Target, a DUF2267 domain-containing protein from Bacteria: MNAAIHAPFEGTIRTTSTWLSELTEGLEWDDPHRAYRALRSVLHALRDRLTVAEAVDLGAQLPMLIRGLYYEGWTPNHKPVRERRREDFLAHIAAAFRDDPEVSPEGVAWAVFEVLQRHVSAGEIGDVKAILPAEIRTLWPRTEAHRGS
Starting binder, a 93-residue minibinder: GEEEEEKREAKRRLYESLIEELKRLIASTGDEEEKKILKRLKSKVSVFYFVATFLVDDFFSFDDVLSDNSVFSSYLDDDEIEILKALLERIRQ

Backbone model:
Amino acid sequence: MNAAIHAPFEGTIRTTSTWLSELTEGLEWDDPHRAYRALRSVLHALRDRLTVAEAVDLGAQLPMLIRGLYYEGWTPNHKPVRERRREDFLAHIAAAFRDDPEVSPEGVAWAVFEVLQRHVSAGEIGDVKAILPAEIRTLWPRTEAHRGS
Amino acid sequence: GEEEEEKREAKRRLYESLIEELKRLIASTGDEEEKKILKRLKSKVSVFYFVATFLVDDFFSFDDVLSDNSVFSSYLDDDEIEILKALLERIRQ
Repeated sequence: MNAAIHAPFEGTIRTTSTWLSELTEGLEWDDPHRAYRALRSVLHALRDRLTVAEAVDLGAQLPMLIRGLYYEGWTPNHKPVRERRREDFLAHIAAAFRDDPEVSPEGVAWAVFEVLQRHVSAGEIGDVKAILPAEIRTLWPRTEAHRGS
Repeated sequence: GEEEEEKREAKRRLYESLIEELKRLIASTGDEEEKKILKRLKSKVSVFYFVATFLVDDFFSFDDVLSDNSVFSSYLDDDEIEILKALLERIRQ
């Protein structure tokens, strides 16, 4: 009985650990709690600026644990939010790091978007970026095919 | 209850021992390539402990790394697995 319950968690534990490890490496952090806050804050800010359909499409490509935190506290009836400025997006991230002022919200956004690009299909990333205000798109890494050729 | 709390405390002590041993090896290693591998392993151990204890709770055991069904071992490269096994054997002495 318990073995059947554990199987889906084993896969999502591995993939969630992979995403967080990539974040800690990219941000040169050694505290997984900071990586978790980075991921959560950026995903919430991103989710809230997507249409319901696009938020669901993105969510479908997230690992199960990450999908859970992505949906936490979501109120789709009032989305996308009206705050379309770059500084509004960054303020959401900064609020998660209020007690850690050396953290750069721009650096956090960049790192999380890079991890998303590595694991989410290029088509879905393109759809997400197309919905975002131009000011917020500037926070995304510009590498299309990535470094690997 | 009391048995679950003892298991949680044992996981924490094993984790702390493993992290401390990795720190010692990183500080004493003169080989830059080995140091990179050790730093990556230390980071992976820390992240996995966080996910297993903070996000999922009750699911993780470092002893499971030595088993064929280990979620943790599927997350590591082969050389990281060998280093981890050697460290776990030392800690158990």

The binder sits against a helical face of the target. I13, L20, P32 and Y36 give this face a greasy character, S17, T18, S21 and T24 add small polar groups, and E10, R14 and D30 bring charge. In the starting design, binder helix 2 supplies most of the contacts: V47, F48, F50, V51, F54, L55 and V56 all pack there, and S43 hydrogen-bonds to T24. Helix 4 adds V71 and Y75. All structures and effects below come from a prediction model, not from measurement, and real binding may differ.

The first variant carries L55→I, V71→N and Y75→N. In the starting design, L55 packs on target Y36, V71 packs on E10, and Y75 covers S17 and T18 while hydrogen-bonding to S21. The variant underperforms in silico, so the starting design stays the current lead. The model doesn't place the new side chains with confidence. A likely factor is that asparagine has no ring to replace the tyrosine's.

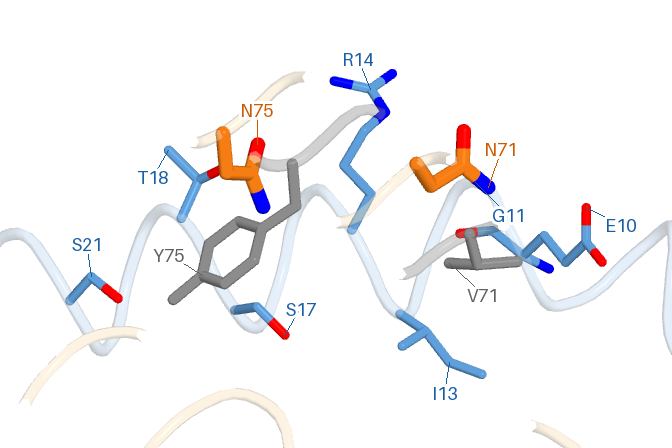
Close-up of Y75→N and V71→N near target E10, R14, S17, T18 and S21, with the old side chains gray, the new ones orange and the target's residues blue. In every panel, a dashed line is a polar contact in that particular model; only those that persist from model to model count as bonds in the text.

Next come F48→Y and F50→I, both on helix 2. F48 packs on target I13, while F50 sits among L20, P32, H33 and Y36. The predicted effect is negative, and the current lead is unchanged. No reliable contacts emerge for either replacement. Isoleucine is smaller than phenylalanine and not aromatic, which may leave the pocket around Y36 less well filled.

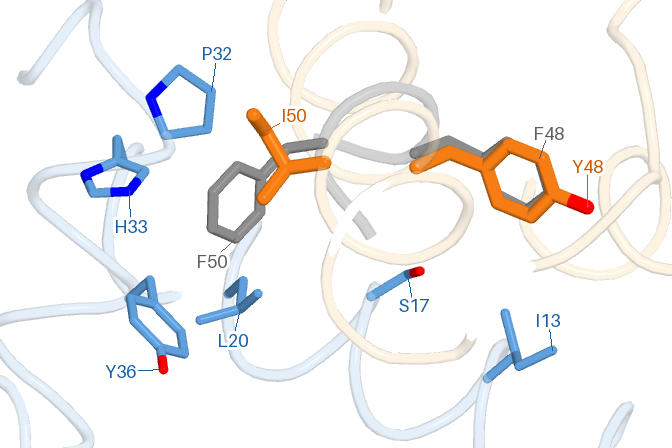
Close-up of F50→I and F48→Y beside target I13, L20, P32, H33 and Y36.

Another variant combines K42→V, F50→Q and V71→K. K42 only grazes target D30; F50 and V71 have the contacts described above. Computed binding goes down, and none of the three mutations is kept. The new contacts are too uncertain to read. Glutamine's polar end is probably a poor match for the greasy surroundings of F50.

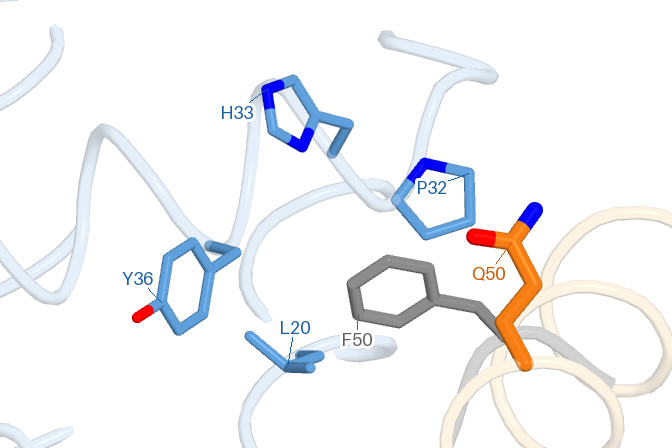
Close-up of F50→Q among target L20, P32, H33 and Y36.

In the variant with F54→T, V56→L and Y75→K, three packing residues change. F54 lies on target Y36, V56 touches I13 and L65, and Y75 rests on S17 and T18. The model predicts a less stable complex, and the lead stays as it was. Its pose is not trustworthy enough to list new contacts. Two aromatic rings are gone, which may cost packing, though the share of each mutation is unknown.

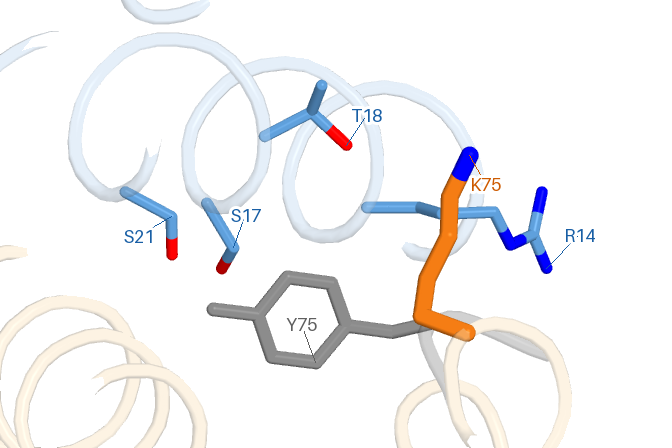
Close-up of Y75→K near target R14, S17, T18 and S21.

K44→A and V47→D are tested together. K44 brushes target S21, and V47 packs on S17 and L20. This pair is predicted to destabilize the complex strongly, and it is dropped. Neither new side chain has a dependable position. Aspartate puts a negative charge where a greasy valine met L20, a plausible reason for the large loss.

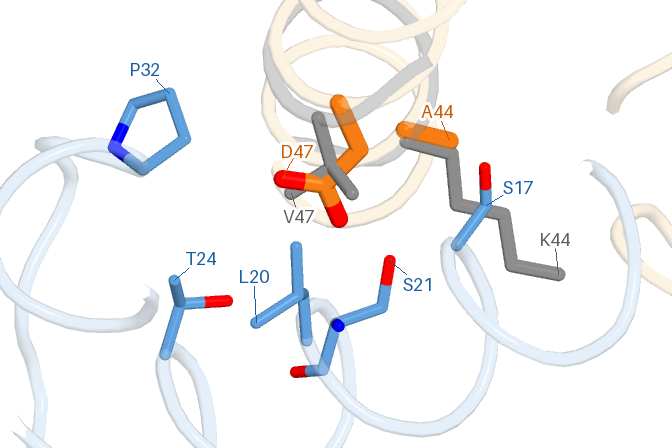
Close-up of V47→D and K44→A near target S17, L20, S21, T24 and P32, with the variant laid onto the earlier design's pose.

The following variant has S46→Y, V47→M and L55→K. S46 lies at the edge of target D30 and P32, V47 packs on S17 and L20, and L55 packs on Y36. It underperforms by a wide margin in silico, leaving the lead in place. The contacts can't be resolved. Lysine's charge is an unlikely substitute for leucine against the ring of Y36, but the other two mutations may matter as much.

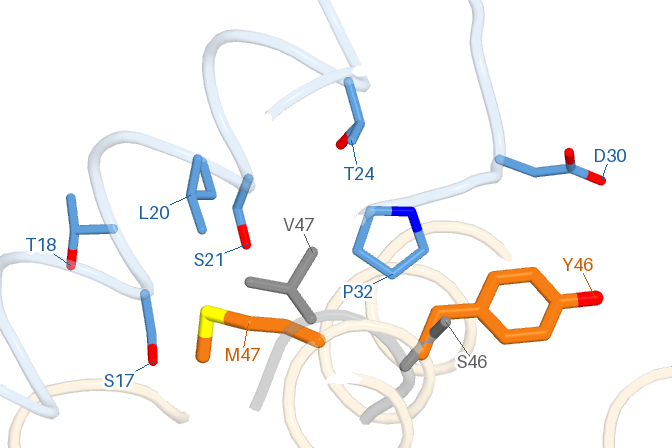
Close-up of V47→M and S46→Y near target S17, L20, S21, D30 and P32, with the variant laid onto the earlier design's pose.

L55→Y, S74→Y and Y75→E come next. L55 packs on target Y36, S74 has a marginal contact with R14, and Y75 packs on S17 and T18 and hydrogen-bonds to S21. The predicted effect is negative, and the lead doesn't change. Again the model gives no clear view of the new contacts. Glutamate lacks the ring that covers S17 and T18, which may contribute.

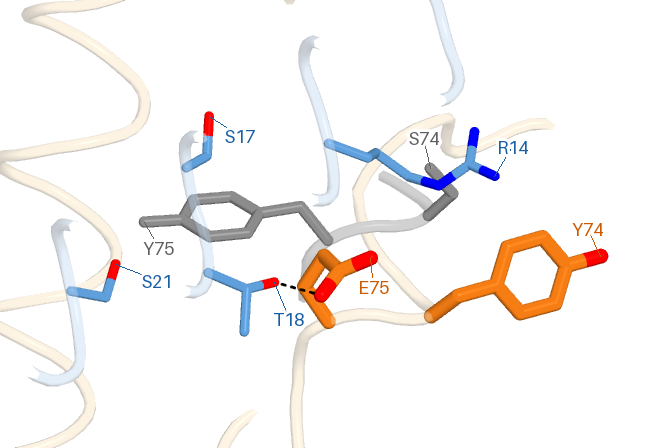
Close-up of Y75→E and S74→Y near target R14, S17, T18 and S21.

The next variant pairs S43→T on helix 2 with F60→I in a loop. S43 hydrogen-bonds to target T24, while F60 has no steady contact with the target. The variant outperforms the starting design by a wide margin in silico and becomes the current lead, so T43 and I60 carry forward. T43 now packs on S21 and T24, and I60 reaches H6 and I13. Some helix 2 packing on I13 and S17 is lost. Threonine's extra methyl group may help it pack, but the two mutations can't be separated.

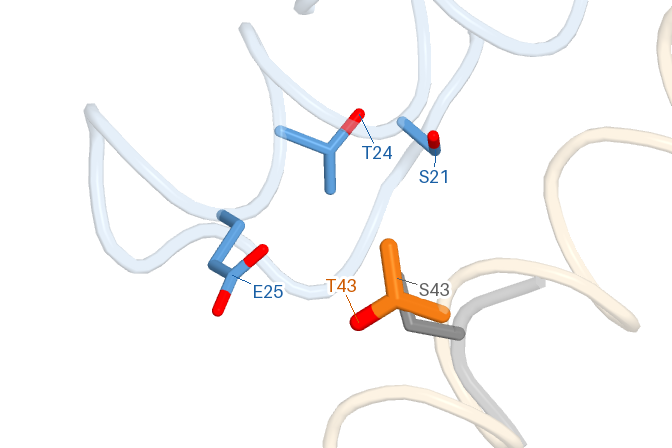
Close-up of S43→T near target S21, T24 and E25.

K42→M, V47→L and Y75→F are then made on this lead. Here K42 forms a salt bridge with target D30, V47 packs on S17, L20 and S21, and Y75 packs on R14, S17 and T18. Computed binding goes down sharply, and the lead holds. The replacements have no confident placement. Methionine can't keep the salt bridge, which may account for part of the drop.

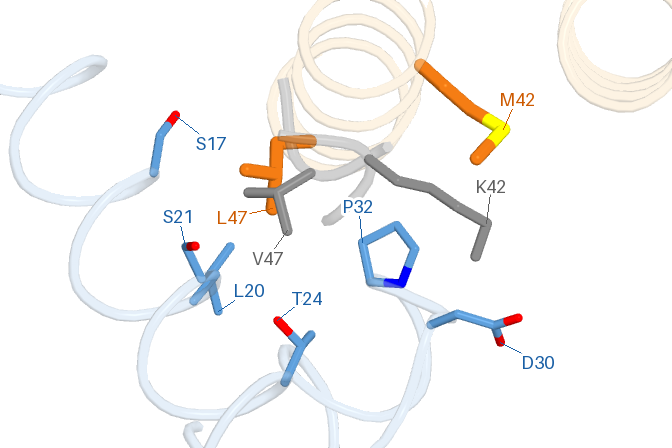
Close-up of V47→L and K42→M near target S17, L20, S21, D30 and P32.

Another variant makes F50→D, F59→M and S74→T. F50 still fills the space between target L20, P32, H33 and Y36. F59 packs on I5, H6 and F9, with a hydrogen bond from its backbone to H6, and S74 hydrogen-bonds to R14. The complex is predicted to be much less stable, so all three mutations are discarded. The new contacts remain unclear. A negative charge in F50's greasy setting is the most obvious liability.

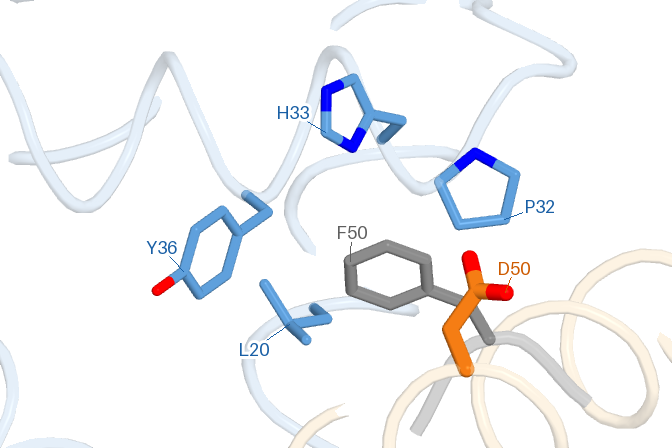
Close-up of F50→D among target L20, P32, H33 and Y36.

V47→I is paired with L84→I on helix 5. V47 packs on target S17, L20 and S21, and L84 has no steady target contact. The variant strongly underperforms in silico, and V47 and L84 stay. Yet I47 keeps every contact of the valine and adds T24, and R40 gains hydrogen bonds to S21. K42 loses its salt bridge with D30, and F54 loses H33. These changes don't clearly explain so large a drop.

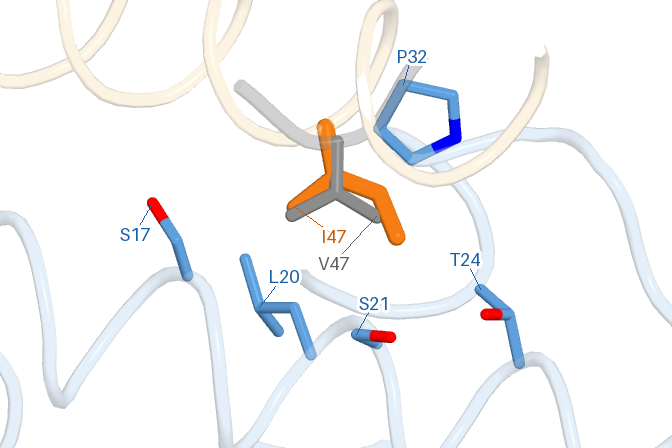
Close-up of V47→I near target S17, L20, S21, T24 and P32.

Then V47→M meets F59→L. The valine packs on target S17, L20 and S21; F59 packs on I5, H6 and F9 and also hydrogen-bonds to H6 through its backbone. The predicted effect is strongly negative, and the lead is retained. The model can't settle the contacts of either newcomer. Methionine is longer than valine and may fit poorly here, but F59→L could be equally responsible.

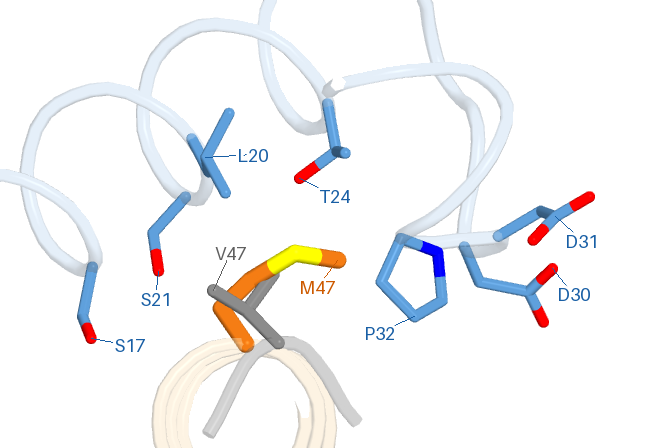
Close-up of V47→M near target S17, L20, S21, T24 and P32.

S46→K, V71→A and E82→K follow. S46 packs on target P32, V71 on E10 and R14, and E82 touches nothing steadily. Computed binding falls far below the lead's, and the mutations are not kept. This happens even though K46 gains a salt bridge and a hydrogen bond to D30. A71 keeps E10 but loses R14, as does Y75. Reduced packing around R14 may play a part, though the contacts don't fully explain the result.

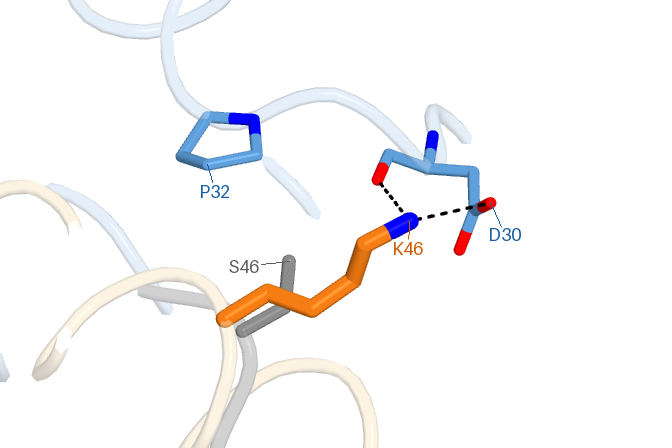
Close-up of S46→K near target D30 and P32.

The next variant carries V56→A, F59→P and D77→T. V56 packs on target I13, F59 has its packing and backbone hydrogen bond at H6, and D77 has no steady contact. This variant outperforms the lead in silico and replaces it, so A56, P59 and T77 carry forward. A56 still packs on I13, where F48 and V51 now join it, while P59 has no steady contact and K42 loses its salt bridge. The smaller alanine may leave room for its neighbors, but the gain can't be assigned to one mutation.

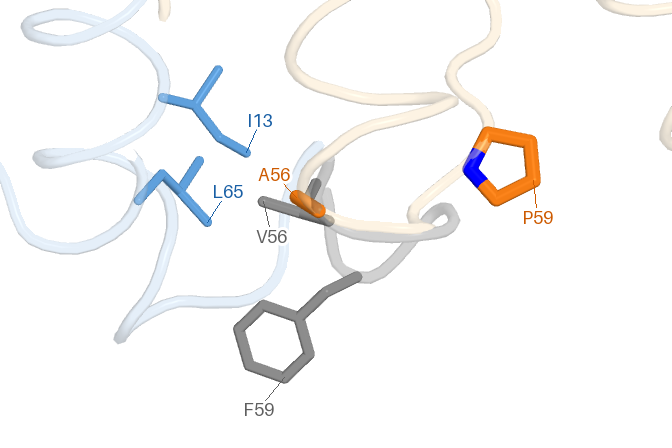
Close-up of F59→P and V56→A near target I13 and L65, with the old binder laid onto the new pose.

A52→G and V71→K come together on the new lead. A52 packs on target I13, and V71 makes a backbone hydrogen bond to R14. There is essentially no predicted change, and the lead keeps A52 and V71. G52 hardly reaches I13, whereas K71 packs on E10 and retains the backbone hydrogen bond. Lysine's positive charge suits E10, which may offset contacts lost elsewhere.

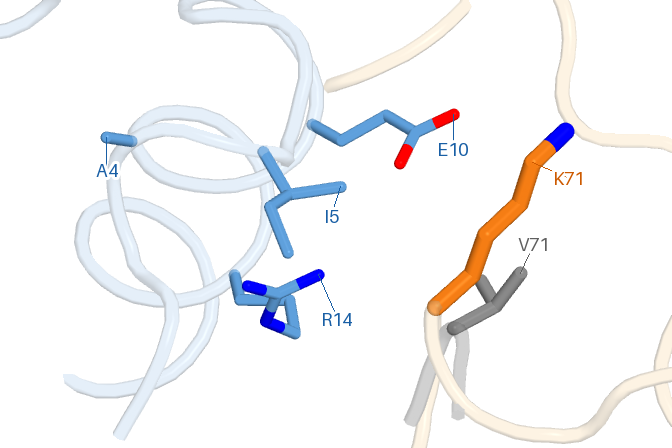
Close-up of V71→K near target A4, I5, E10 and R14.

D58→F and I60→T alter the loop after helix 2. The side chain of D58 hydrogen-bonds to target H6, including its backbone, and I60 packs on I5. The pair is predicted to destabilize the complex strongly, and the lead stands. F58 packs on H6, F9, E10 and I13, but T60 has no steady contact, and F48, A52 and V65 each lose one. The bulky phenylalanine may disturb its surroundings, though I60→T isn't ruled out.

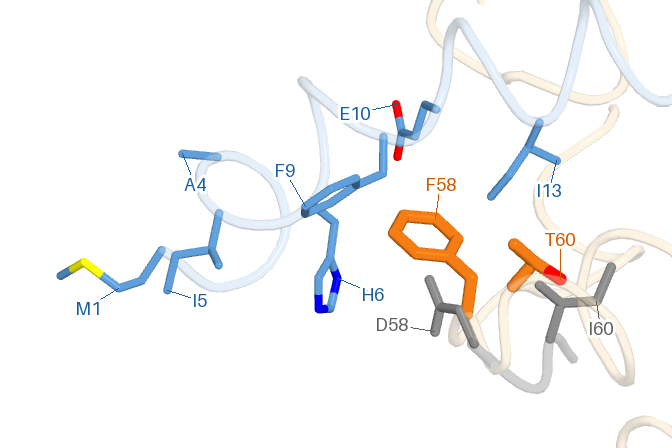
Close-up of D58→F and I60→T near target I5, H6, F9, E10 and I13.

Finally, V47→I is combined with D58→V. V47 packs on target S17, L20 and S21, and D58 holds its hydrogen bonds to H6. The variant outperforms the lead in silico, and both mutations are kept. I47 now also reaches T24 and P32, and V58 packs on I13 in place of the hydrogen bonds. Extra greasy contact is a reasonable explanation, but the mutations aren't tested separately.

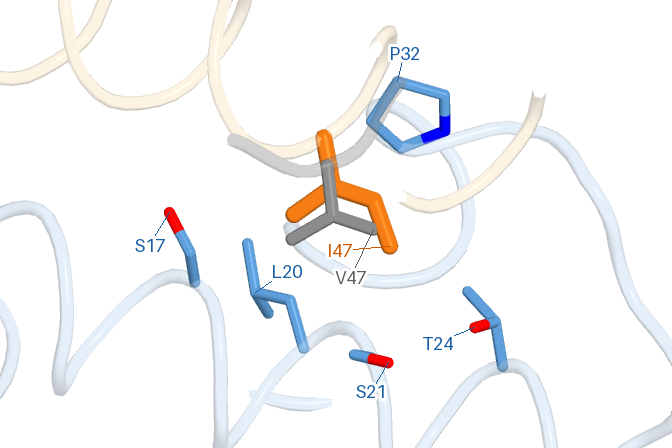
Close-up of V47→I near target S17, L20, S21, T24 and P32.

This last variant is the best design overall, and is predicted to bind far better than the starting one: GEEEEEKREAKRRLYESLIEELKRLIASTGDEEEKKILKRLKTKVSIFYFVATFLADVPISFDDVLSDNSVFSSYLTDDEIEILKALLERIRQ

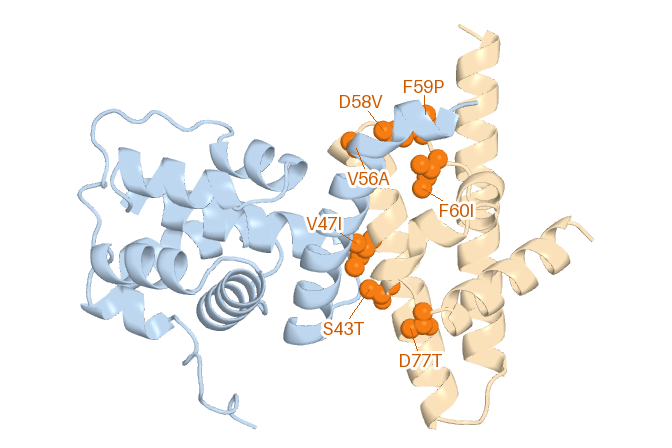
The whole final complex, with the target pale blue, the binder pale orange and the side chains that differ from the starting design shown as orange spheres.

The predictions favor a binder whose helix 2 presents a greasy surface to I13, L20, P32 and Y36. Position 50 looks best as phenylalanine: isoleucine, glutamine and aspartate all appear in weaker variants, though always with other mutations. L55 follows the same pattern against Y36. Position 47 favors a compact, branched side chain. Valine serves well, and isoleucine appears in both a much weaker variant and the final design, so its value depends on context or on its partners. Aspartate, methionine and leucine there occur only in much weaker variants.

Near I13, small greasy residues such as A52, A56 and V58 fit the final interface, while phenylalanine at 58 comes with a large predicted loss. On helix 4, Y75 covers R14, S17, T18 and S21, and every replacement tried appears in a weaker variant. Position 71 seems to tolerate valine or lysine beside E10. R40, never varied, hydrogen-bonds to S21 and T24 and is worth keeping. Charge near D30 is no guarantee: lysine at 46 gains a salt bridge in a much weaker variant, and the final design does without K42's. The main things to avoid are charged or polar side chains in the greasy center and the loss of the aromatic rings at 50 and 75.